User: The target is a molybdenum-pterin-binding protein from Campylobacter.

Target sequence: MIRARINEILQKDGIHSVGFIAGGIKLRGVFLQLSSELKVGSEVYVGFKSTDVLLSREALSGVSSENEIHGKIMSLSLGEILCTLRFEGKISFDVLISAHSAQELALREGDEVFAYISATAIYIEKYDND

Starting binder: GAEKIIKDMKEELKDLLDEADEENWSLEKYQKEKAKTLKKVEKLLKKLEKEYPGDKKAIRLARIHYALIKKEAGQEEYMVQQRNQ

Co-folded model of the target and the binder:
């Protein structure tokens, strides 16, 4: 889970578009459920599944996964079918991809890469319990 | 009206997530209750489509809500699985 602060809440038709600051970068998530006590300035934990991360060696444009993080592969475990890795940057997280894609991209520990996460893949958990 | 049905769909998700958290459900319990909740939500969507077939905006919104309900119920399942490890 990644510690973040809410800096924007937009609501339309019962659906919330929420902007966050985490590690000094902007993230965006879209949520149906948003606890009524959460407001601009609230501190929360955000997360996403390791399977929801798209990795690229190059910065991408024209893509719908709007959350972009630049960072490094700090550790990588290549299996026969699956590859797990630890991404570290302004925010840090685990990534799970196919071994085939890891090999096609020639991913190695120490490589600089870009990670992309859709706004619809972000989840919030309340951080503060008064 | 159609807005009431959409509100009921959202309430079903809220009840599922709140109960799972408050009662610290096992993965097996959560999966069973999620299935029941999603079936109820699907019935509410079908009810809206049947009762308000010409209200294209309401139908679009209900379908979007259904997609988000499935997404958030699945994200909660992942979190339940993690805390049971």
């Amino acid at each position: 889970m990644i510690r973040a602060r809410i800096n924007e809440i937009l609501q339309k038709d019962g659906i919330h578009s929420v902007g966050f600051i985490a590690g000094g970068i902007k993230l965006r998530g879209v949520f149906l459920q948003l606890s009524s006590e959460l407001k601009v300035g609230s501190e929360v934990y955000v997360g996403f599944k390791s399977t929801d991360v798209l990795l690229s060696r190059e910065a991408l444009s024209g893509v719908s996964s709007e959350n972009e993080i630049h960072g490094k592969i700090m550790s990588l475990s290549l299996g026969e079918i699956l590859c797990t890795l630890r991404f570290e940057g302004k925010i840090s997280f685990d990534v799970l991809i196919s071994a085939h894609s890891a090999q096609e991209l020639a991913l190695r520990e120490g490589d600089e890469v870009f990670a992309y996460i859709s706004a619809t893949a972000i989840y919030i958990e309340k951080y503060d319990n008064d | 009206g159609a807005e009431k049905i959409i509100k009921d769909m959202k309430e079903e998700l809220k009840d599922l997530l709140d109960e799972a958290d408050e009662e610290n459900w096992s993965l097996e319990k959560y999966q069973k209750e999620k299935a029941k909740t999603l079936k109820k939500v699907e019935k509410l969507l079908k009810k809206l489509e049947k009762e308000y077939p010409g209200d294209k905006k309401a139908i679009r919104l209900a379908r979007i809500h259904y997609a988000l309900i499935k997404k958030e119920a699945g994200q909660e399942e992942y979190m339940v699985q993690q805390r049971n490890q």

Model: Every structure and every effect on binding described here is a computed prediction, not a measurement.

User: Do the binder mutations K71L, E72R and Y78F push predicted affinity up or down?

Model: Down. In the starting binder's third helix, Lys71 hydrogen-bonds to the backbone of target Val30 and Thr120, Glu72 does the same with target Leu32 and Gln33, and Tyr78 rests against target Lys49. The mutant has no reliable bound position. Leucine's side chain cannot hydrogen-bond and arginine reverses a charge, so either could be responsible, though the three effects cannot be separated.

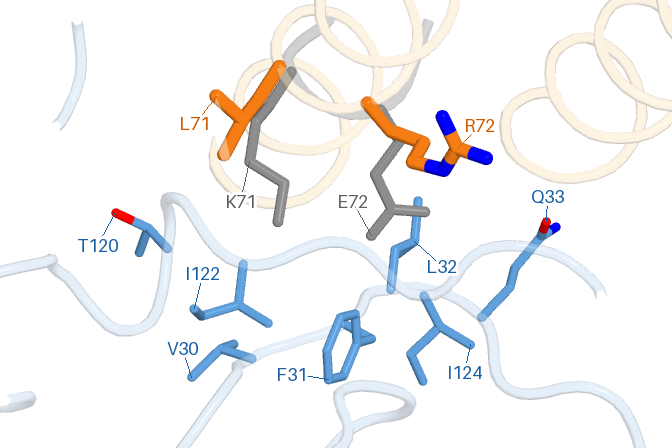
K71L and E72R near target Val30, Leu32, Gln33 and Thr120, with old side chains gray, new ones orange and target residues blue. In every panel, a dashed line is a polar contact in that particular model; the discussion ignores those that don't recur across predictions.

User: Is M79I a favourable change for binding the target?

Model: Yes, it is predicted to be favourable. Met79, in the third helix, touches target Tyr123, while Ile79 touches both Tyr123 and Glu125. The branched side chain may fit this strand better. Elsewhere, binder Lys14 gains contact with target Gln33 and Glu72 with target Phe31, while binder Lys10 and Leu13 lose theirs with Gln33. This becomes the best design so far.

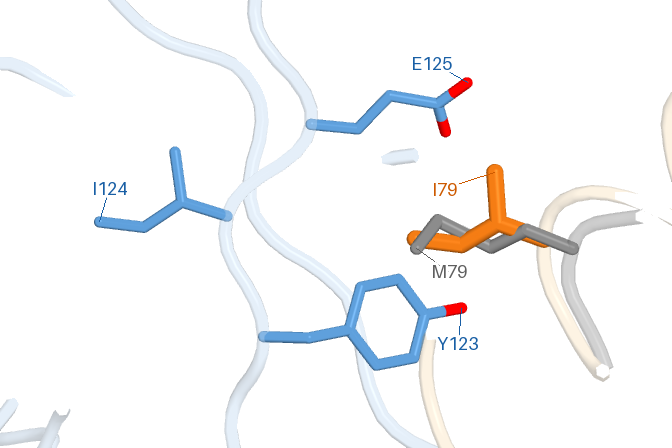
M79I beside target Tyr123, Ile124 and Glu125.

User: What do K71E, E72L and N84Q do to affinity?

Model: They reduce predicted affinity sharply, and the model cannot place the mutant with confidence. Glu71 cannot donate the hydrogen bonds that Lys71 gives the target backbone, and Leu72 has no polar group to replace Glu72's. Binder Asn84 has no consistent target contact, so I suspect the first two mutations.

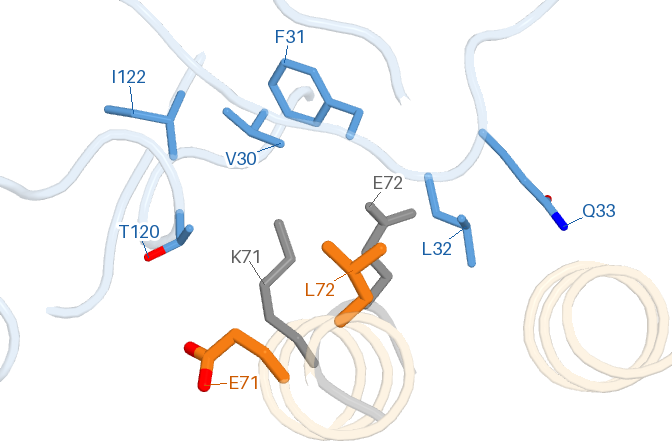
K71E and E72L near target Val30, Leu32, Gln33 and Thr120.

User: Is the binder improved by Q75N?

Model: It appears not; predicted binding worsens. Gln75, in the third helix, hydrogen-bonds to the backbone of target Ala121 and lies against Tyr123. Asn75 keeps only the Tyr123 contact. It carries the same amide on a chain one carbon shorter, which probably leaves Ala121 out of reach.

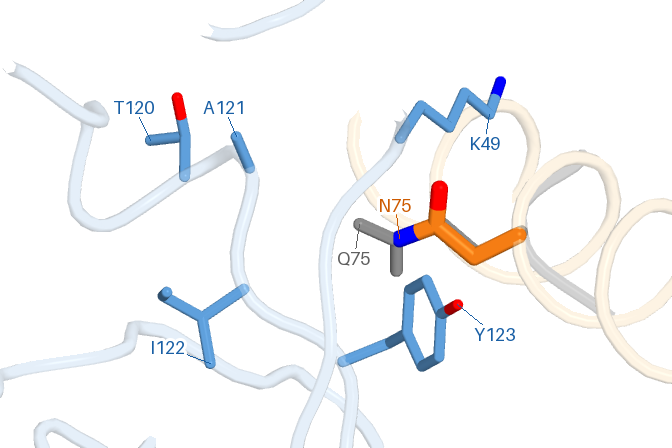
Q75N near target Ala121 and Tyr123.

User: What do I69V and G74D do to binding?

Model: Nothing notable; predicted binding holds steady. Binder Ile69 presses on target Leu32, which the smaller valine only grazes. Position 74 hardly meets target Lys49 as either glycine or aspartate, so the new charge forms no salt bridge. Neither mutation is kept.

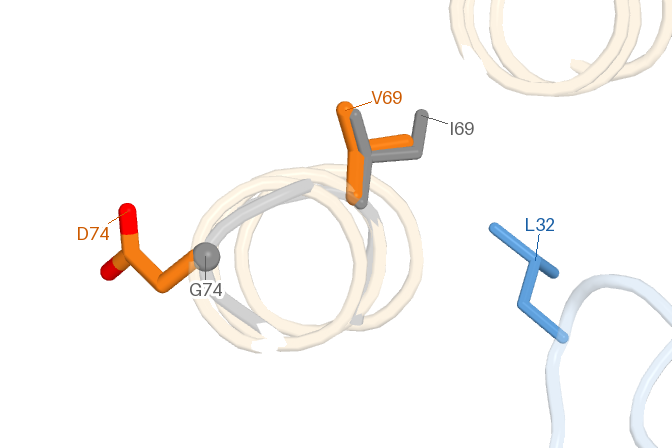
I69V and G74D, shown with target Leu32.

User: Does E72D move affinity up or down?

Model: Far down, according to the prediction, with no dependable bound arrangement left. Binder Glu72 lies against target Phe31 and Leu32 and hydrogen-bonds to the backbone of Leu32 and Gln33. Aspartate keeps the charge but is one carbon shorter. This suggests that charge alone is insufficient, and that the carboxylate must reach the backbone NH groups of that loop.

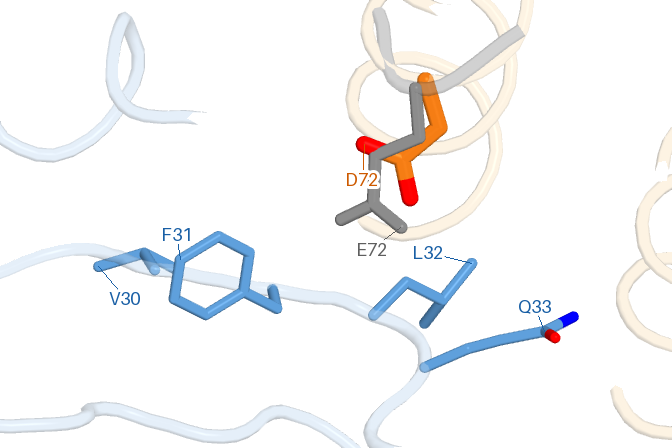
E72D beside target Phe31, Leu32 and Gln33.

User: Are W25Y, H65Y and Q75H favourable together?

Model: Yes, strongly favourable in the model. Tyr65, in the third helix, keeps histidine's hydrogen bond to the backbone of target Asp13 and its contacts with Ile15 and Leu32. The larger ring may cover those greasy side chains better. His75 trades glutamine's hydrogen bond to target Ala121 for packing against it, and still touches Tyr123. Position 25, in a binder loop, has no lasting target contact either way.

Binder Leu13 also regains target Gln33, while Ile79 loses target Glu125. No single mutation can take the credit, and all three enter the best design so far.

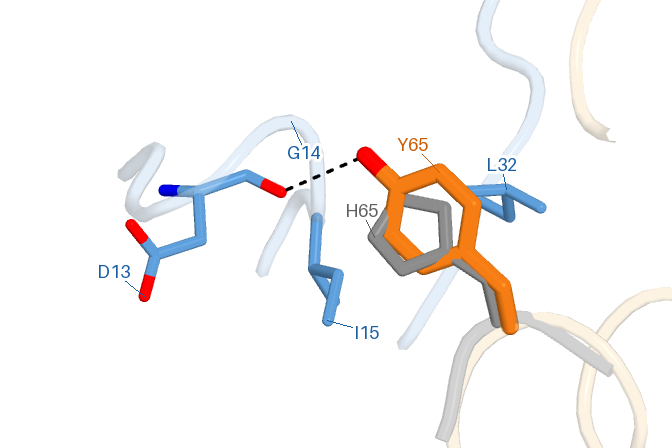
H65Y near target Asp13, Ile15 and Leu32.

User: How do K71Q and H75Q affect affinity for the target?

Model: They leave predicted affinity about where it is. Gln71 keeps the hydrogen bond to target Thr120 but loses the one to Val30. Gln75 bonds to the backbone of both Thr120 and Ala121 and stays against Tyr123. Glutamine seems tolerated at both positions, although a gain could be masking a loss. The binder keeps Lys71 and His75.

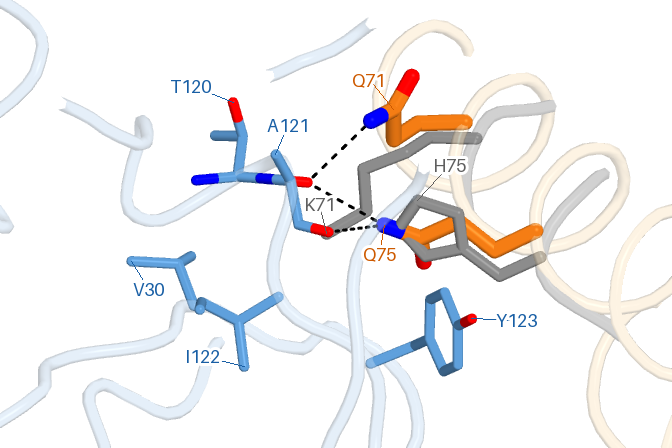
K71Q and H75Q near target Val30, Thr120, Ala121 and Tyr123.

User: Do Y65I and Y78M improve the binder?

Model: It appears not; predicted binding is much worse. Ile65 still touches target Leu32 but loses Ile15 and the hydrogen bond to Asp13, as might be expected of a shorter, nonpolar side chain. Met78 keeps tyrosine's contacts with target Lys49 and Tyr123. Binder Lys10 also loses its bond to target Gly14, and His75 its contact with target Ala121. The visible damage centres on position 65, but both mutations may contribute.

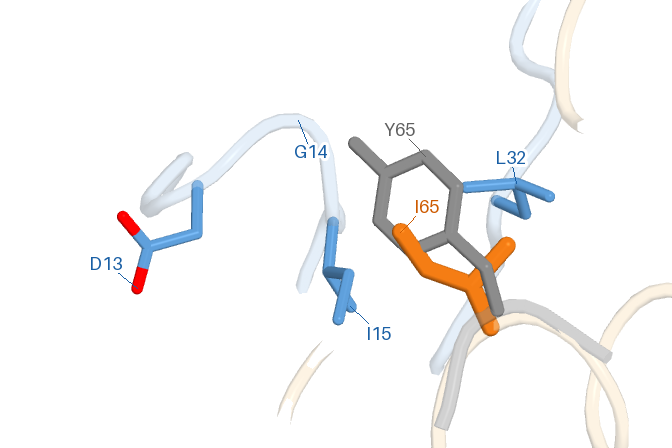
Y65I near target Asp13, Ile15 and Leu32.

User: What happens to binding with I69L and R83L?

Model: Modelled binding weakens greatly, and the mutant's placement is uncertain. Binder Arg83, late in the third helix, forms a salt bridge with target Glu125 that leucine cannot make. Leu69 changes the branching of a side chain that sits against target Leu32. Either lost charge pairing or a poorer fit could explain the result.

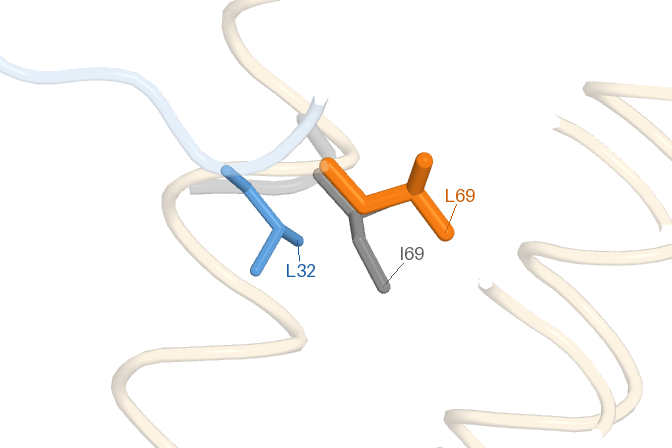
I69L beside target Leu32.

User: Do K10A and E72W send affinity up or down?

Model: Steeply down in the prediction, without a trustworthy bound structure. Lys10, in the binder's first helix, hydrogen-bonds to the backbone of target Gly14 and Leu32, which alanine's methyl group cannot do. Tryptophan puts a bulky ring in place of Glu72's carboxylate. Both mutations remove partners of target Leu32, so their effects are entangled.

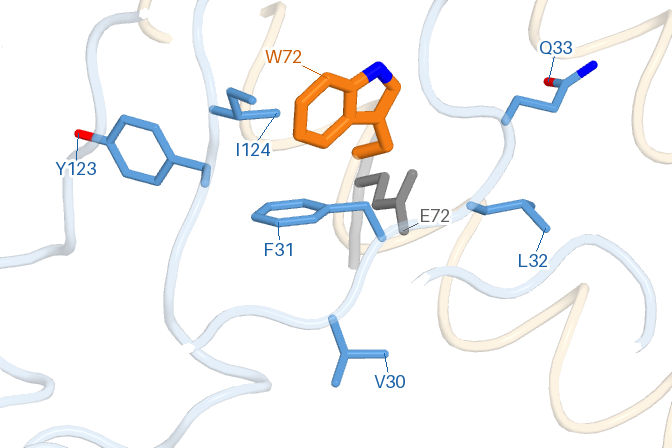
E72W near target Phe31, Leu32 and Gln33.

User: Is the combination of I69V, E72I and R83W favourable?

Model: No, it is predicted to be very unfavourable, and no convincing complex emerges. Isoleucine cannot make Glu72's hydrogen bonds to the target backbone, and tryptophan cannot make Arg83's salt bridge to target Glu125. Val69 was tolerated in an earlier mutant, making it the least likely cause.

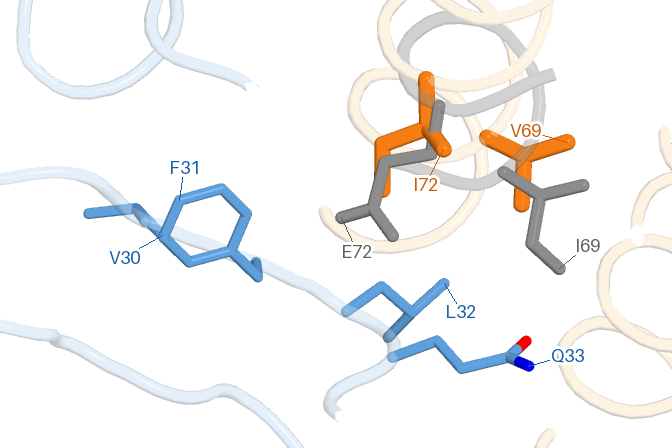
E72I and I69V near target Phe31, Leu32 and Gln33.

User: What do K14H, L17F and Y65R do to affinity?

Model: They are expected to reduce it greatly. In the first helix, His14 only brushes target Gln33, where lysine sat against it, while Phe17 keeps leucine's contact with that residue. Arg65 preserves the hydrogen bond to target Asp13 and the Leu32 contact but loses Ile15. Binder Lys10 also loses target Gly14, and Leu13 loses Gln33. Both Ile65 and Arg65 give up Ile15, hinting that a ring suits this spot, though neither appears alone.

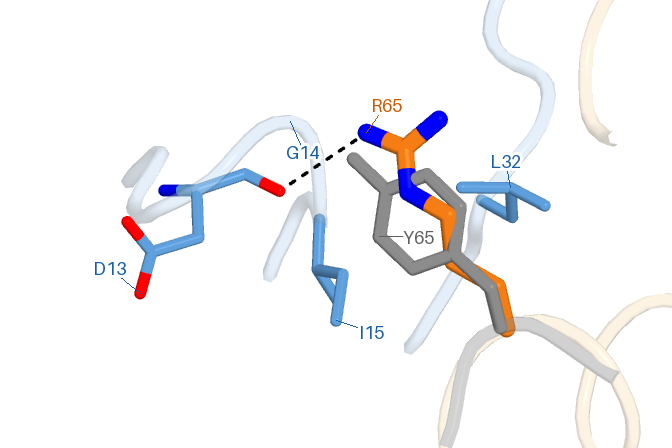
Y65R near target Asp13, Ile15 and Leu32.

User: Is the binder improved by Y78M alone?

Model: It appears not; computed binding worsens. Met78 touches target Lys49 and Tyr123 just as Tyr78 does, so its own contacts do not explain the drop. Nearby, binder His75 loses target Ala121, Ile79 shifts from target Tyr123 to Glu125, and Lys71 gains a bond to the backbone of target Ile122. A flat ring may seat the helix better. The drop is smaller than with Y65I included, suggesting that Y65I carries its own cost.

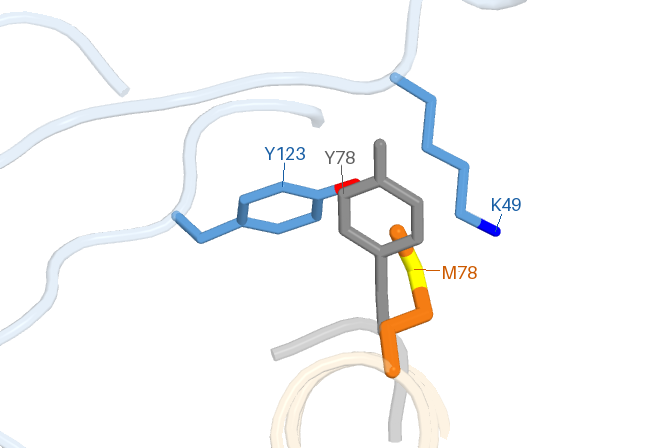
Y78M beside target Lys49 and Tyr123.

User: What do Y65H and E72R do to binding?

Model: They weaken predicted binding severely, leaving no well-defined pose. His65 restores the starting residue, which could reach target Asp13, Ile15 and Leu32. That points toward Arg72, a hydrogen-bond donor placed where the target's Leu32 and Gln33 backbone seems to need an acceptor.

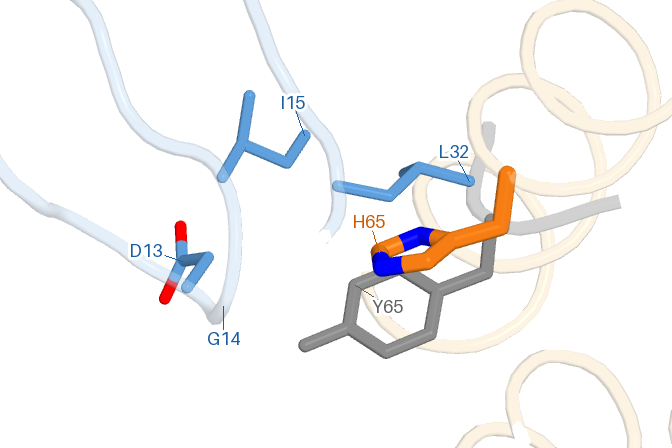
Y65H near target Asp13, Ile15 and Leu32.

User: Do I59V and I69V push affinity up or down?

Model: Up, the model predicts. Each removes one methyl group from the third helix. Position 59 has no regular target contact before or after, and Val69 only skims target Leu32, which Ile69 presses against. The contacts do not explain the gain, and since I69V with G74D was neutral, I cannot credit Val69 alone. Both mutations join the best design so far.

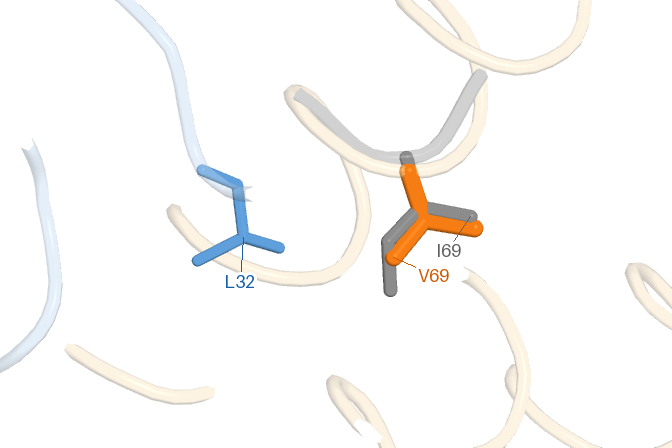
I69V beside target Leu32.

User: Are E72W and H75V favourable changes?

Model: No, the prediction is strongly unfavourable, and the mutant cannot be positioned reliably. Trp72 removes the carboxylate that bonds to the backbone of target Leu32 and Gln33. Valine is shorter than His75 and may not span target Ala121 and Tyr123, but its own effect is unknown.

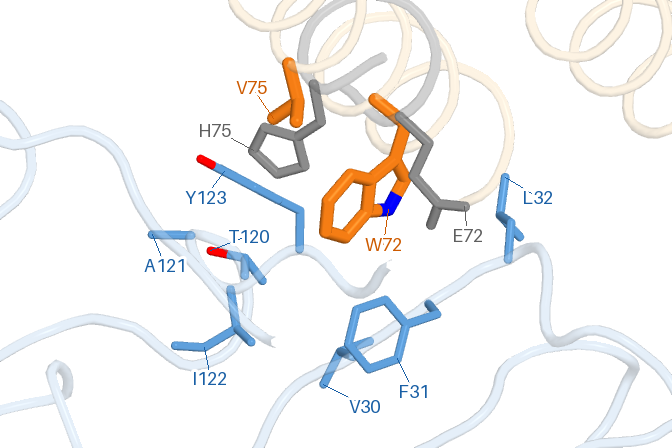
E72W and H75V near target Phe31, Leu32, Ala121 and Tyr123.

User: What do K71S, E72Y and H75L do to affinity?

Model: They cut predicted affinity drastically, with no credible bound arrangement. Serine is probably too short to bridge target Val30 and Thr120 as Lys71 does. Tyrosine lacks Glu72's carboxylate, and leucine replaces the His75 ring that lies on target Ala121 and Tyr123. Their shares of the loss cannot be told apart.

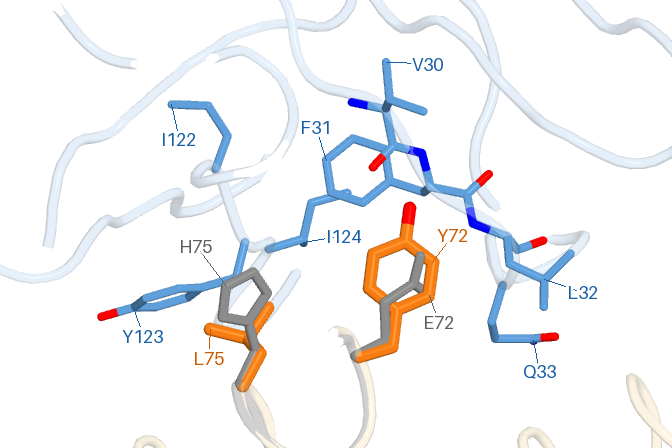
E72Y and H75L near target Leu32, Gln33 and Tyr123, with the mutant overlaid on the earlier design's pose.

User: Which design is best overall?

Model: The one carrying W25Y, I59V, H65Y, I69V, Q75H and M79I. It has a confidently modelled interface and is predicted to bind far better than the starting binder.

Final binder: GAEKIIKDMKEELKDLLDEADEENYSLEKYQKEKAKTLKKVEKLLKKLEKEYPGDKKAVRLARIYYALVKKEAGHEEYIVQQRNQ

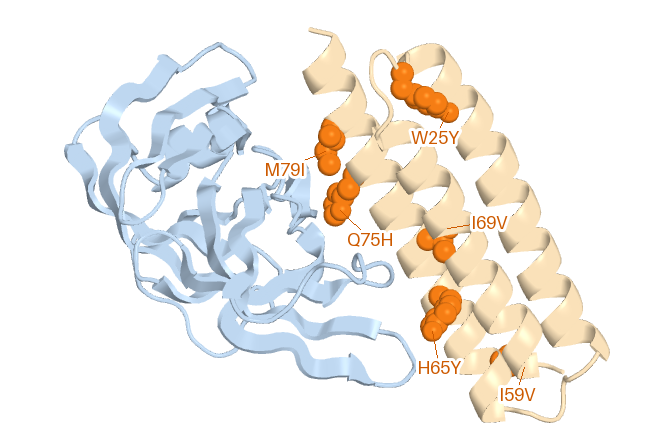
The whole final complex, with the target pale blue, the binder pale orange and side chains that differ from the start as orange spheres.

User: What does this target want from a binder?

Model: The predictions favour a helix that pairs long polar side chains with the target's exposed backbone and surrounds them with close packing. Binder Glu72 has the strongest support: it bonds to target Leu32 and Gln33, and every mutant replacing it fares worse, even with aspartate as the only change. Binder Lys10 and Lys71 supply further backbone bonds, with glutamine apparently tolerated at 71.

Around target Ile15 and Leu32, the models favour binder Leu68 and a ring at 65, with tyrosine also reaching target Asp13. Valine suffices at 69, and binder Leu13, Lys14 and Leu17 cover target Gln33. Near target Tyr123, they favour histidine or glutamine at 75, tyrosine at 78 and isoleucine at 79.

The clearest things to avoid are replacing Glu72, shortening 75 to asparagine and putting methionine at 78. Removing binder Lys10, Arg83 or the ring at 65 also looks risky, though those changes appear only alongside others.